User: How can a helical minibinder cover a greasy patch of aromatic and aliphatic side chains that has positive charges at its edges? The target is an acetyltransferase-like protein from Mycobacteriales, possibly a single domain of it.

Target sequence: MSAHSSAPAVEVPVFRNLAAFDGSSIDRGKSVLVRLIWLTVSGTVVMRWWFPNRARITVLRAFGARIGTGCIVRHRVRIELPWFLDVGDHSWIGEGVWIIDKAPVRIGSHVCVSQAAVLCAASHDRHRPDFPEDNRPIVIGDGAWVALGATVLSGVTVGRNAVVRAGTVLARDLASVHVDGGTDV

Starting binder: DDSGSSDDDFDDDDDDFTEKFKKKMAKLSEKQAKNFAKLLKLVEEYEKEEKKNPGGPNPKTLKEIQKLLEKQMKTQKKIMEYEAKLEEAA

Advisor: The binder's first helix runs along the patch, from target Trp49 and Trp50 to Leu33 and Val34, while its second helix also meets the tryptophans. Every structure and binding outcome here is computed, not measured.

User: Assume Met80His is introduced into the binder. Is binding predicted to drop?

Advisor: No, it is predicted to stay level. Neither side chain at this second-helix position holds a steady target contact, although the pose shifts and binder Phe21 gains packing against target Trp50. The starting design remains the running best.

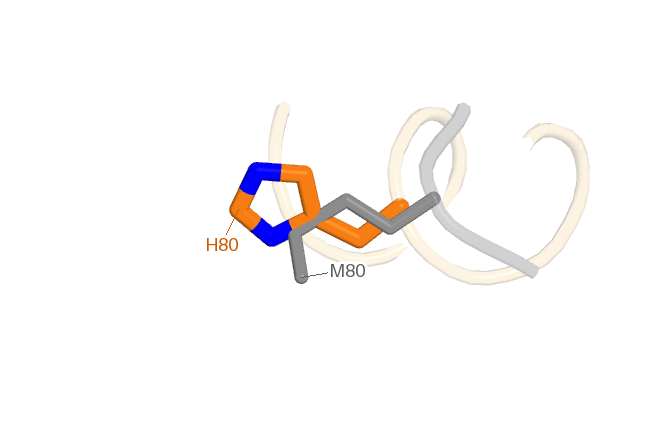
Met80His, with no target residue near enough to draw; close-ups show the old side chain in gray, the new in orange and target residues in blue. Each close-up shows one of several predicted models, with close polar atoms joined by dashes; a bond that most other predictions lack is treated as absent in the text.

User: With Ser29His, would you call the result a stronger or weaker binder?

Advisor: Weaker, by prediction, so serine stays. In the first helix, Ser29 nestles against target Phe51 and Pro52. With histidine, the binder cannot be placed confidently, which suggests too little room for a ring.

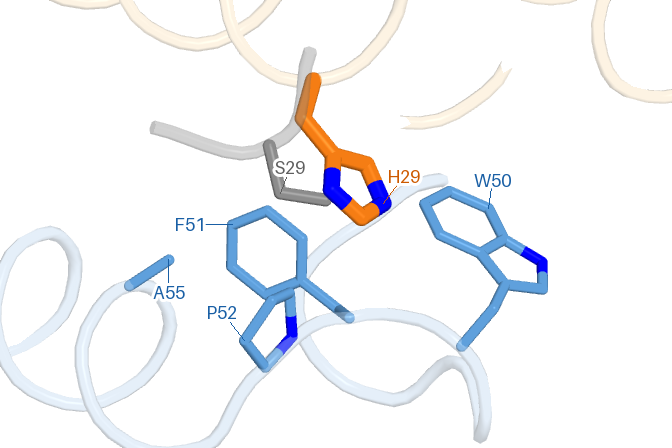
Ser29His beside target Trp50, Phe51, Pro52 and Ala55.

User: Which way does Ser29Ile shift affinity?

Advisor: Downward, the prediction says, and the change is dropped. Isoleucine might seem suited to target Phe51 and Pro52, yet it also leaves the pose uncertain. Both replacements are larger than serine, so size is the likely problem.

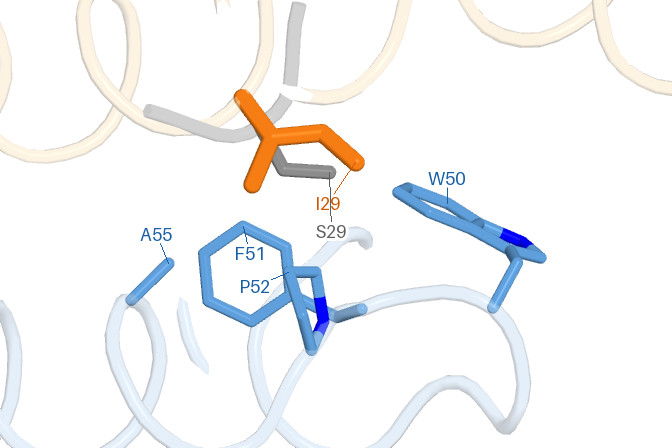
Ser29Ile beside target Trp50, Phe51, Pro52 and Ala55.

User: Does Glu47Ser make this a weaker binder?

Advisor: Yes, it is predicted to be weaker, so glutamate stays. Late in the first helix, Glu47 hydrogen-bonds to target Ser31. Serine may be too short to reach, though the variant has no reliable pose to confirm this.

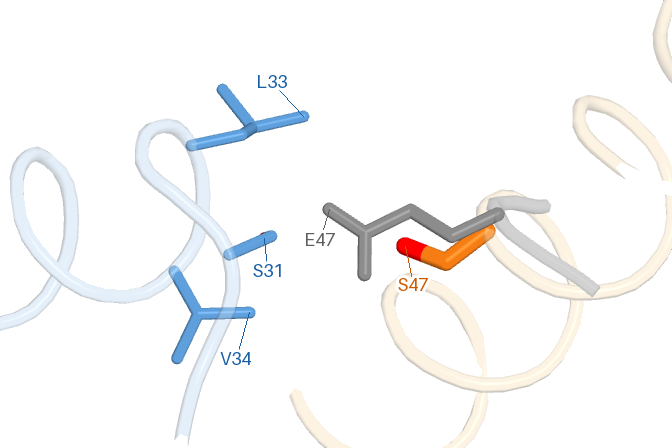
Glu47Ser laid onto the earlier design's pose, with target Ser31, Leu33 and Val34.

User: True or false: Glu30Asp weakens binding.

Advisor: False, predicted binding strengthens, and the change enters the running best. Both acids form a salt bridge from the first helix to target Arg54, so the contacts alone don't explain the gain. Perhaps the shorter aspartate gives up less freedom in making that bridge.

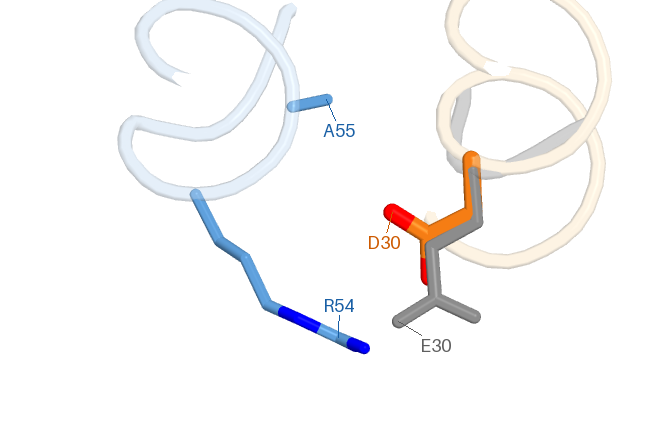
Glu30Asp with target Arg54 and Ala55.

User: Does Leu40Met undermine what the running best already does well?

Advisor: No, it is predicted to build on it, and it is carried forward. Like leucine, methionine at this first-helix position rests against target Val34 and Phe63. Its flexible, unbranched chain may fit that hydrophobic surface more closely.

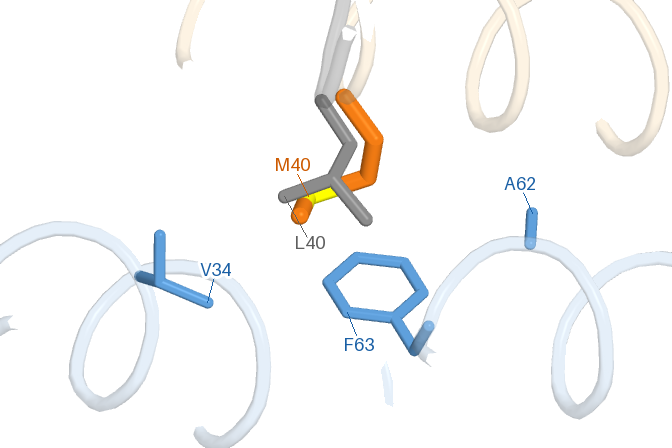
Leu40Met with target Val34, Ala62 and Phe63.

User: Suppose Ala26Glu is added. Is binding predicted to drop?

Advisor: No, it is predicted to rise, giving a new running best. Alanine only grazes target Arg54, whereas glutamate forms a salt bridge with it. Binder Glu26 and Asp30, one helical turn apart, now engage the same arginine, which plausibly explains the gain.

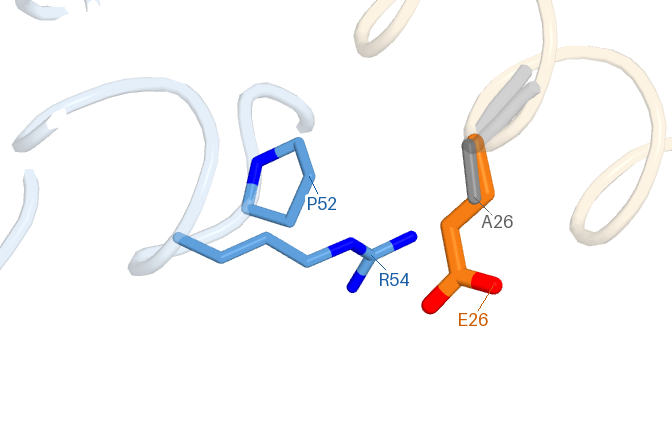
Ala26Glu with target Pro52 and Arg54.

User: If Gln76Val is made, is the binder stronger or weaker?

Advisor: Weaker in the prediction, so glutamine stays. From the second helix, Gln76 hydrogen-bonds to the backbone of target Thr44, and valine can only pack against that residue. Elsewhere, binder Phe21 and Leu86 gain contact with target Trp49, as does binder Met73 with target Thr40. That apparently does not make up for the losses: binder Glu26 and Glu44 give up their bridges to target Arg54 and Lys30, and binder Val43 leaves target Ile37.

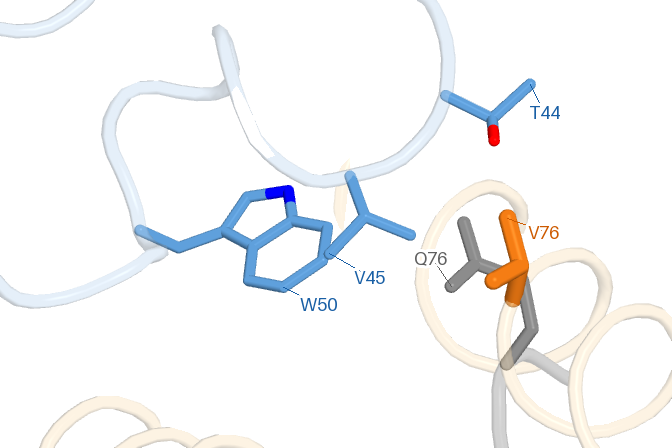
Gln76Val with target Thr44, Val45 and Trp50.

User: Predict the direction in which Gln32Ser shifts affinity.

Advisor: Downward, with a large drop expected, and it is not kept. Gln32 lies against target Val45 from the first helix, while serine makes no lasting contact. Binder Val43 also loses target Leu33 and Ile37, although binder Met40 gains target Ala62 and binder Glu83 moves from target Trp49 to Trp50. Glutamine's length may help seat the helix.

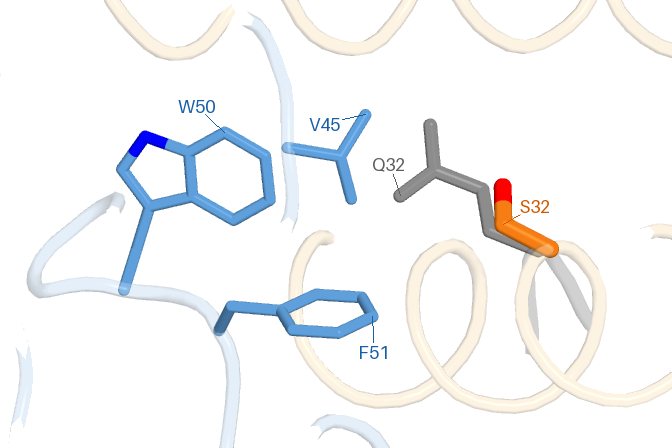
Gln32Ser with target Val45, Trp50 and Phe51.

User: Does Ala33Arg make the binder weaker?

Advisor: Yes, far weaker by prediction, so alanine stays. Its methyl group sits against target Ala55 and Thr58, and with arginine no dependable pose emerges. A long, charged side chain probably cannot fit where the first helix comes so close.

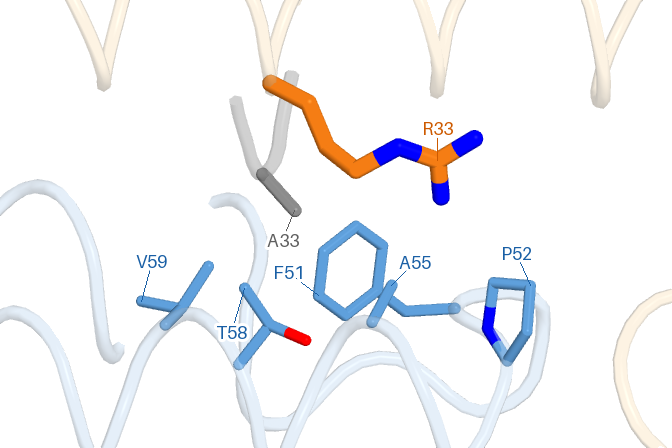
Ala33Arg among target Phe51, Pro52, Ala55, Thr58 and Val59.

User: True or false: Phe21Tyr makes a weaker binder.

Advisor: False, it is modelled as stronger and joins the running best. This first-helix position touches target Trp49 in the starting design, but neither ring has a steady target contact in this trial. The contacts leave the gain unexplained.

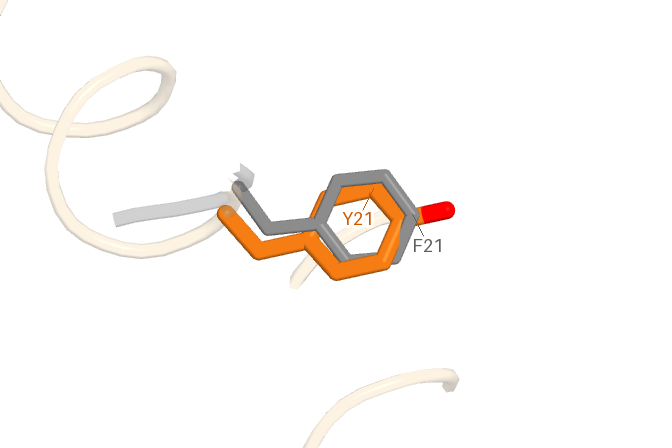
Phe21Tyr, with no target residue near enough to draw.

User: With Tyr21 in the binder, does Gln32Ser undermine the running best?

Advisor: Yes, predicted binding again falls sharply, and glutamine stays. The packing against target Val45 disappears, this time without other contacts changing, which strengthens the inference that it matters in itself.

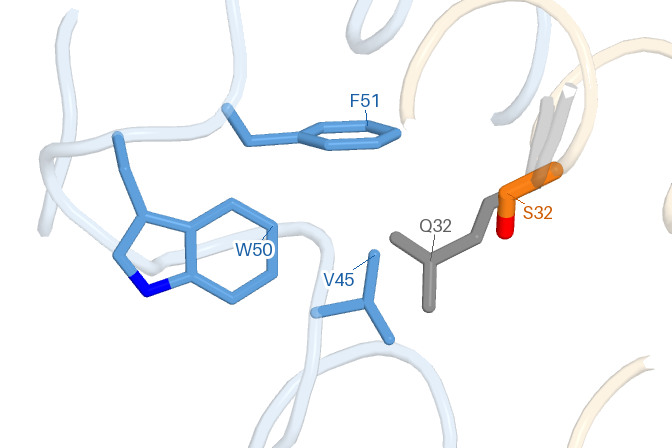
Gln32Ser beside target Val45, Trp50 and Phe51.

User: Assume Glu44Asn is introduced. Is binding expected to drop?

Advisor: No, it is expected to stay about level, and the running best is unchanged. Asparagine loses the first helix's salt bridge to target Lys30 and finds no steady replacement. That bridge seems to contribute little, as is common for charge pairs exposed to water.

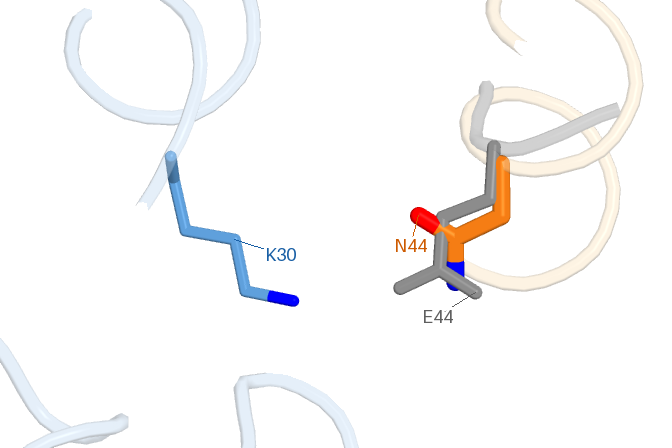
Glu44Asn with target Lys30.

User: Would you call the Ile79Leu variant stronger or weaker?

Advisor: Neither; its predicted binding is comparable, so isoleucine stays. Both isomers lean on target Trp50 from the second helix. Binder Glu83 gains packing and a hydrogen bond with that tryptophan, without evident benefit.

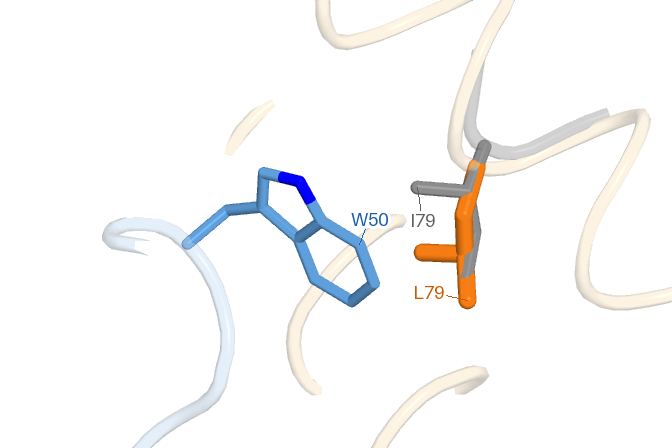
Ile79Leu with target Trp50.

User: In which direction does Glu45Ala move affinity?

Advisor: Neither; computed affinity is about the same, and the change is left out. Neither residue at this first-helix position steadily touches the target, so there is probably little to lose or gain.

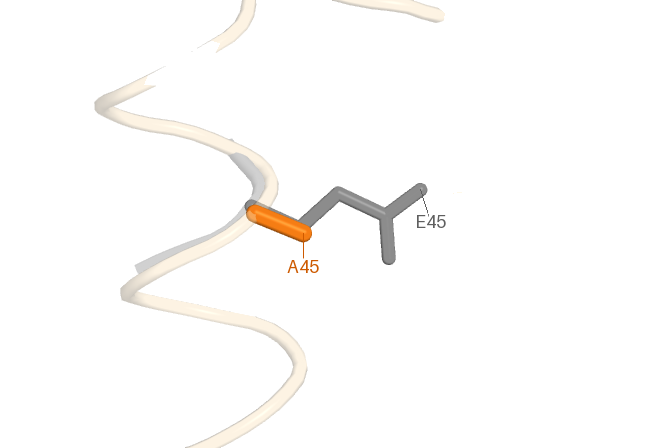
Glu45Ala, with no target residue near enough to draw.

User: Does Met25Tyr weaken the binder?

Advisor: Yes, the predicted loss is large, so methionine stays. From the first helix, Met25 lies against target Trp49 and Trp50. Tyrosine instead meets target Trp50 and Phe51 and hydrogen-bonds to the latter's backbone. Binder Glu26 and Glu83 gain packing on target Pro52 and Trp50, respectively. However, binder Gln32 loses target Val45, binder Ile79 loses target Trp50, and binder Glu83 loses its hydrogen bond to target Trp49. The rigid ring may make its own contacts at its neighbours' expense.

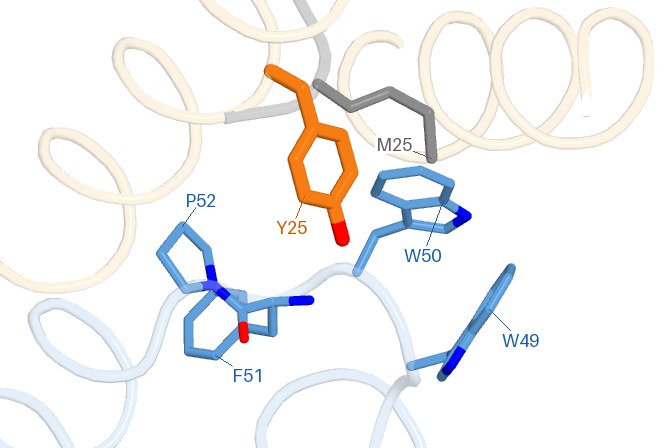
Met25Tyr with target Trp49, Trp50, Phe51 and Pro52.

User: True or false: Met80His weakens the current running best.

Advisor: False; predicted binding barely shifts, and methionine stays. As before, neither side chain keeps a steady contact with the target.

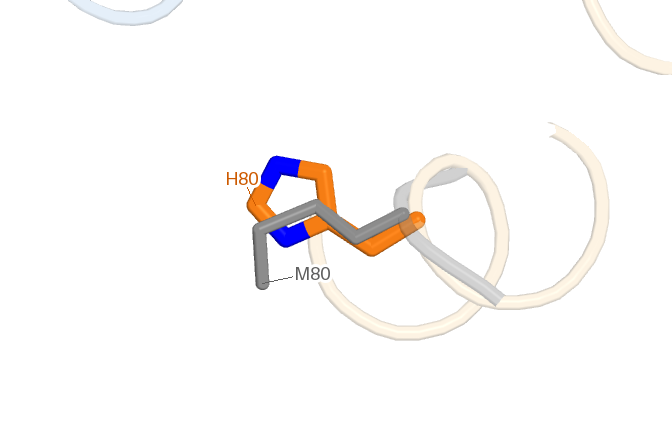
Met80His, with no target residue near enough to draw.

User: Which design is best overall?

Advisor: The one carrying Phe21Tyr + Ala26Glu + Glu30Asp + Leu40Met. It is predicted to bind far better than the start, and its interface is modelled with confidence.

Final sequence: DDSGSSDDDFDDDDDDFTEKYKKKMEKLSDKQAKNFAKLMKLVEEYEKEEKKNPGGPNPKTLKEIQKLLEKQMKTQKKIMEYEAKLEEAA

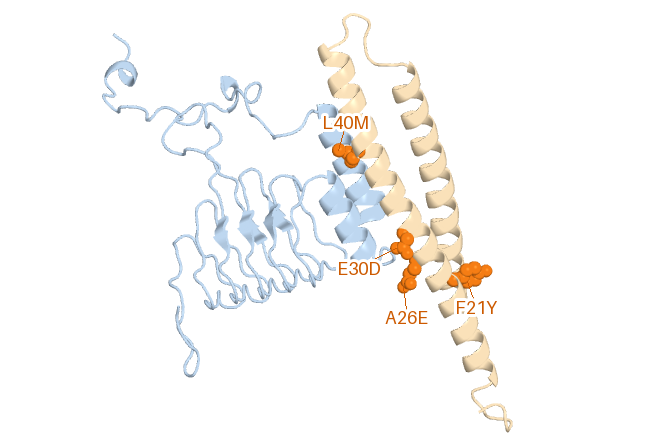
The final complex, with the target pale blue, the binder pale orange and side chains that differ from the start as orange spheres.

User: What does this target want from a binder?

Advisor: The predictions favor a close-fitting helix with flexible hydrophobic side chains: binder Met25 on target Trp49 and Trp50, and binder Met40 on target Val34 and Phe63. Binder Phe36 and Val43 cover more of the greasy patch, though no trial tests them. Where the helix approaches target Phe51, Pro52 and Ala55, small residues are favored at binder positions 29 and 33, while position 32 appears to need glutamine's reach to target Val45. On the second helix, either isoleucine or leucine at position 79 suits target Trp50.

Among polar contacts, the predictions favor binder Glu26 and Asp30 around target Arg54, binder Glu47 at target Ser31, and binder Gln76 at the backbone of target Thr44. They also prefer tyrosine at binder position 21, for no clear reason, and tolerate the changes tried at 44, 45 and 80. In the binder, they argue against bulk at 29 or 33, tyrosine at 25, and shorter side chains at 32, 47 or 76.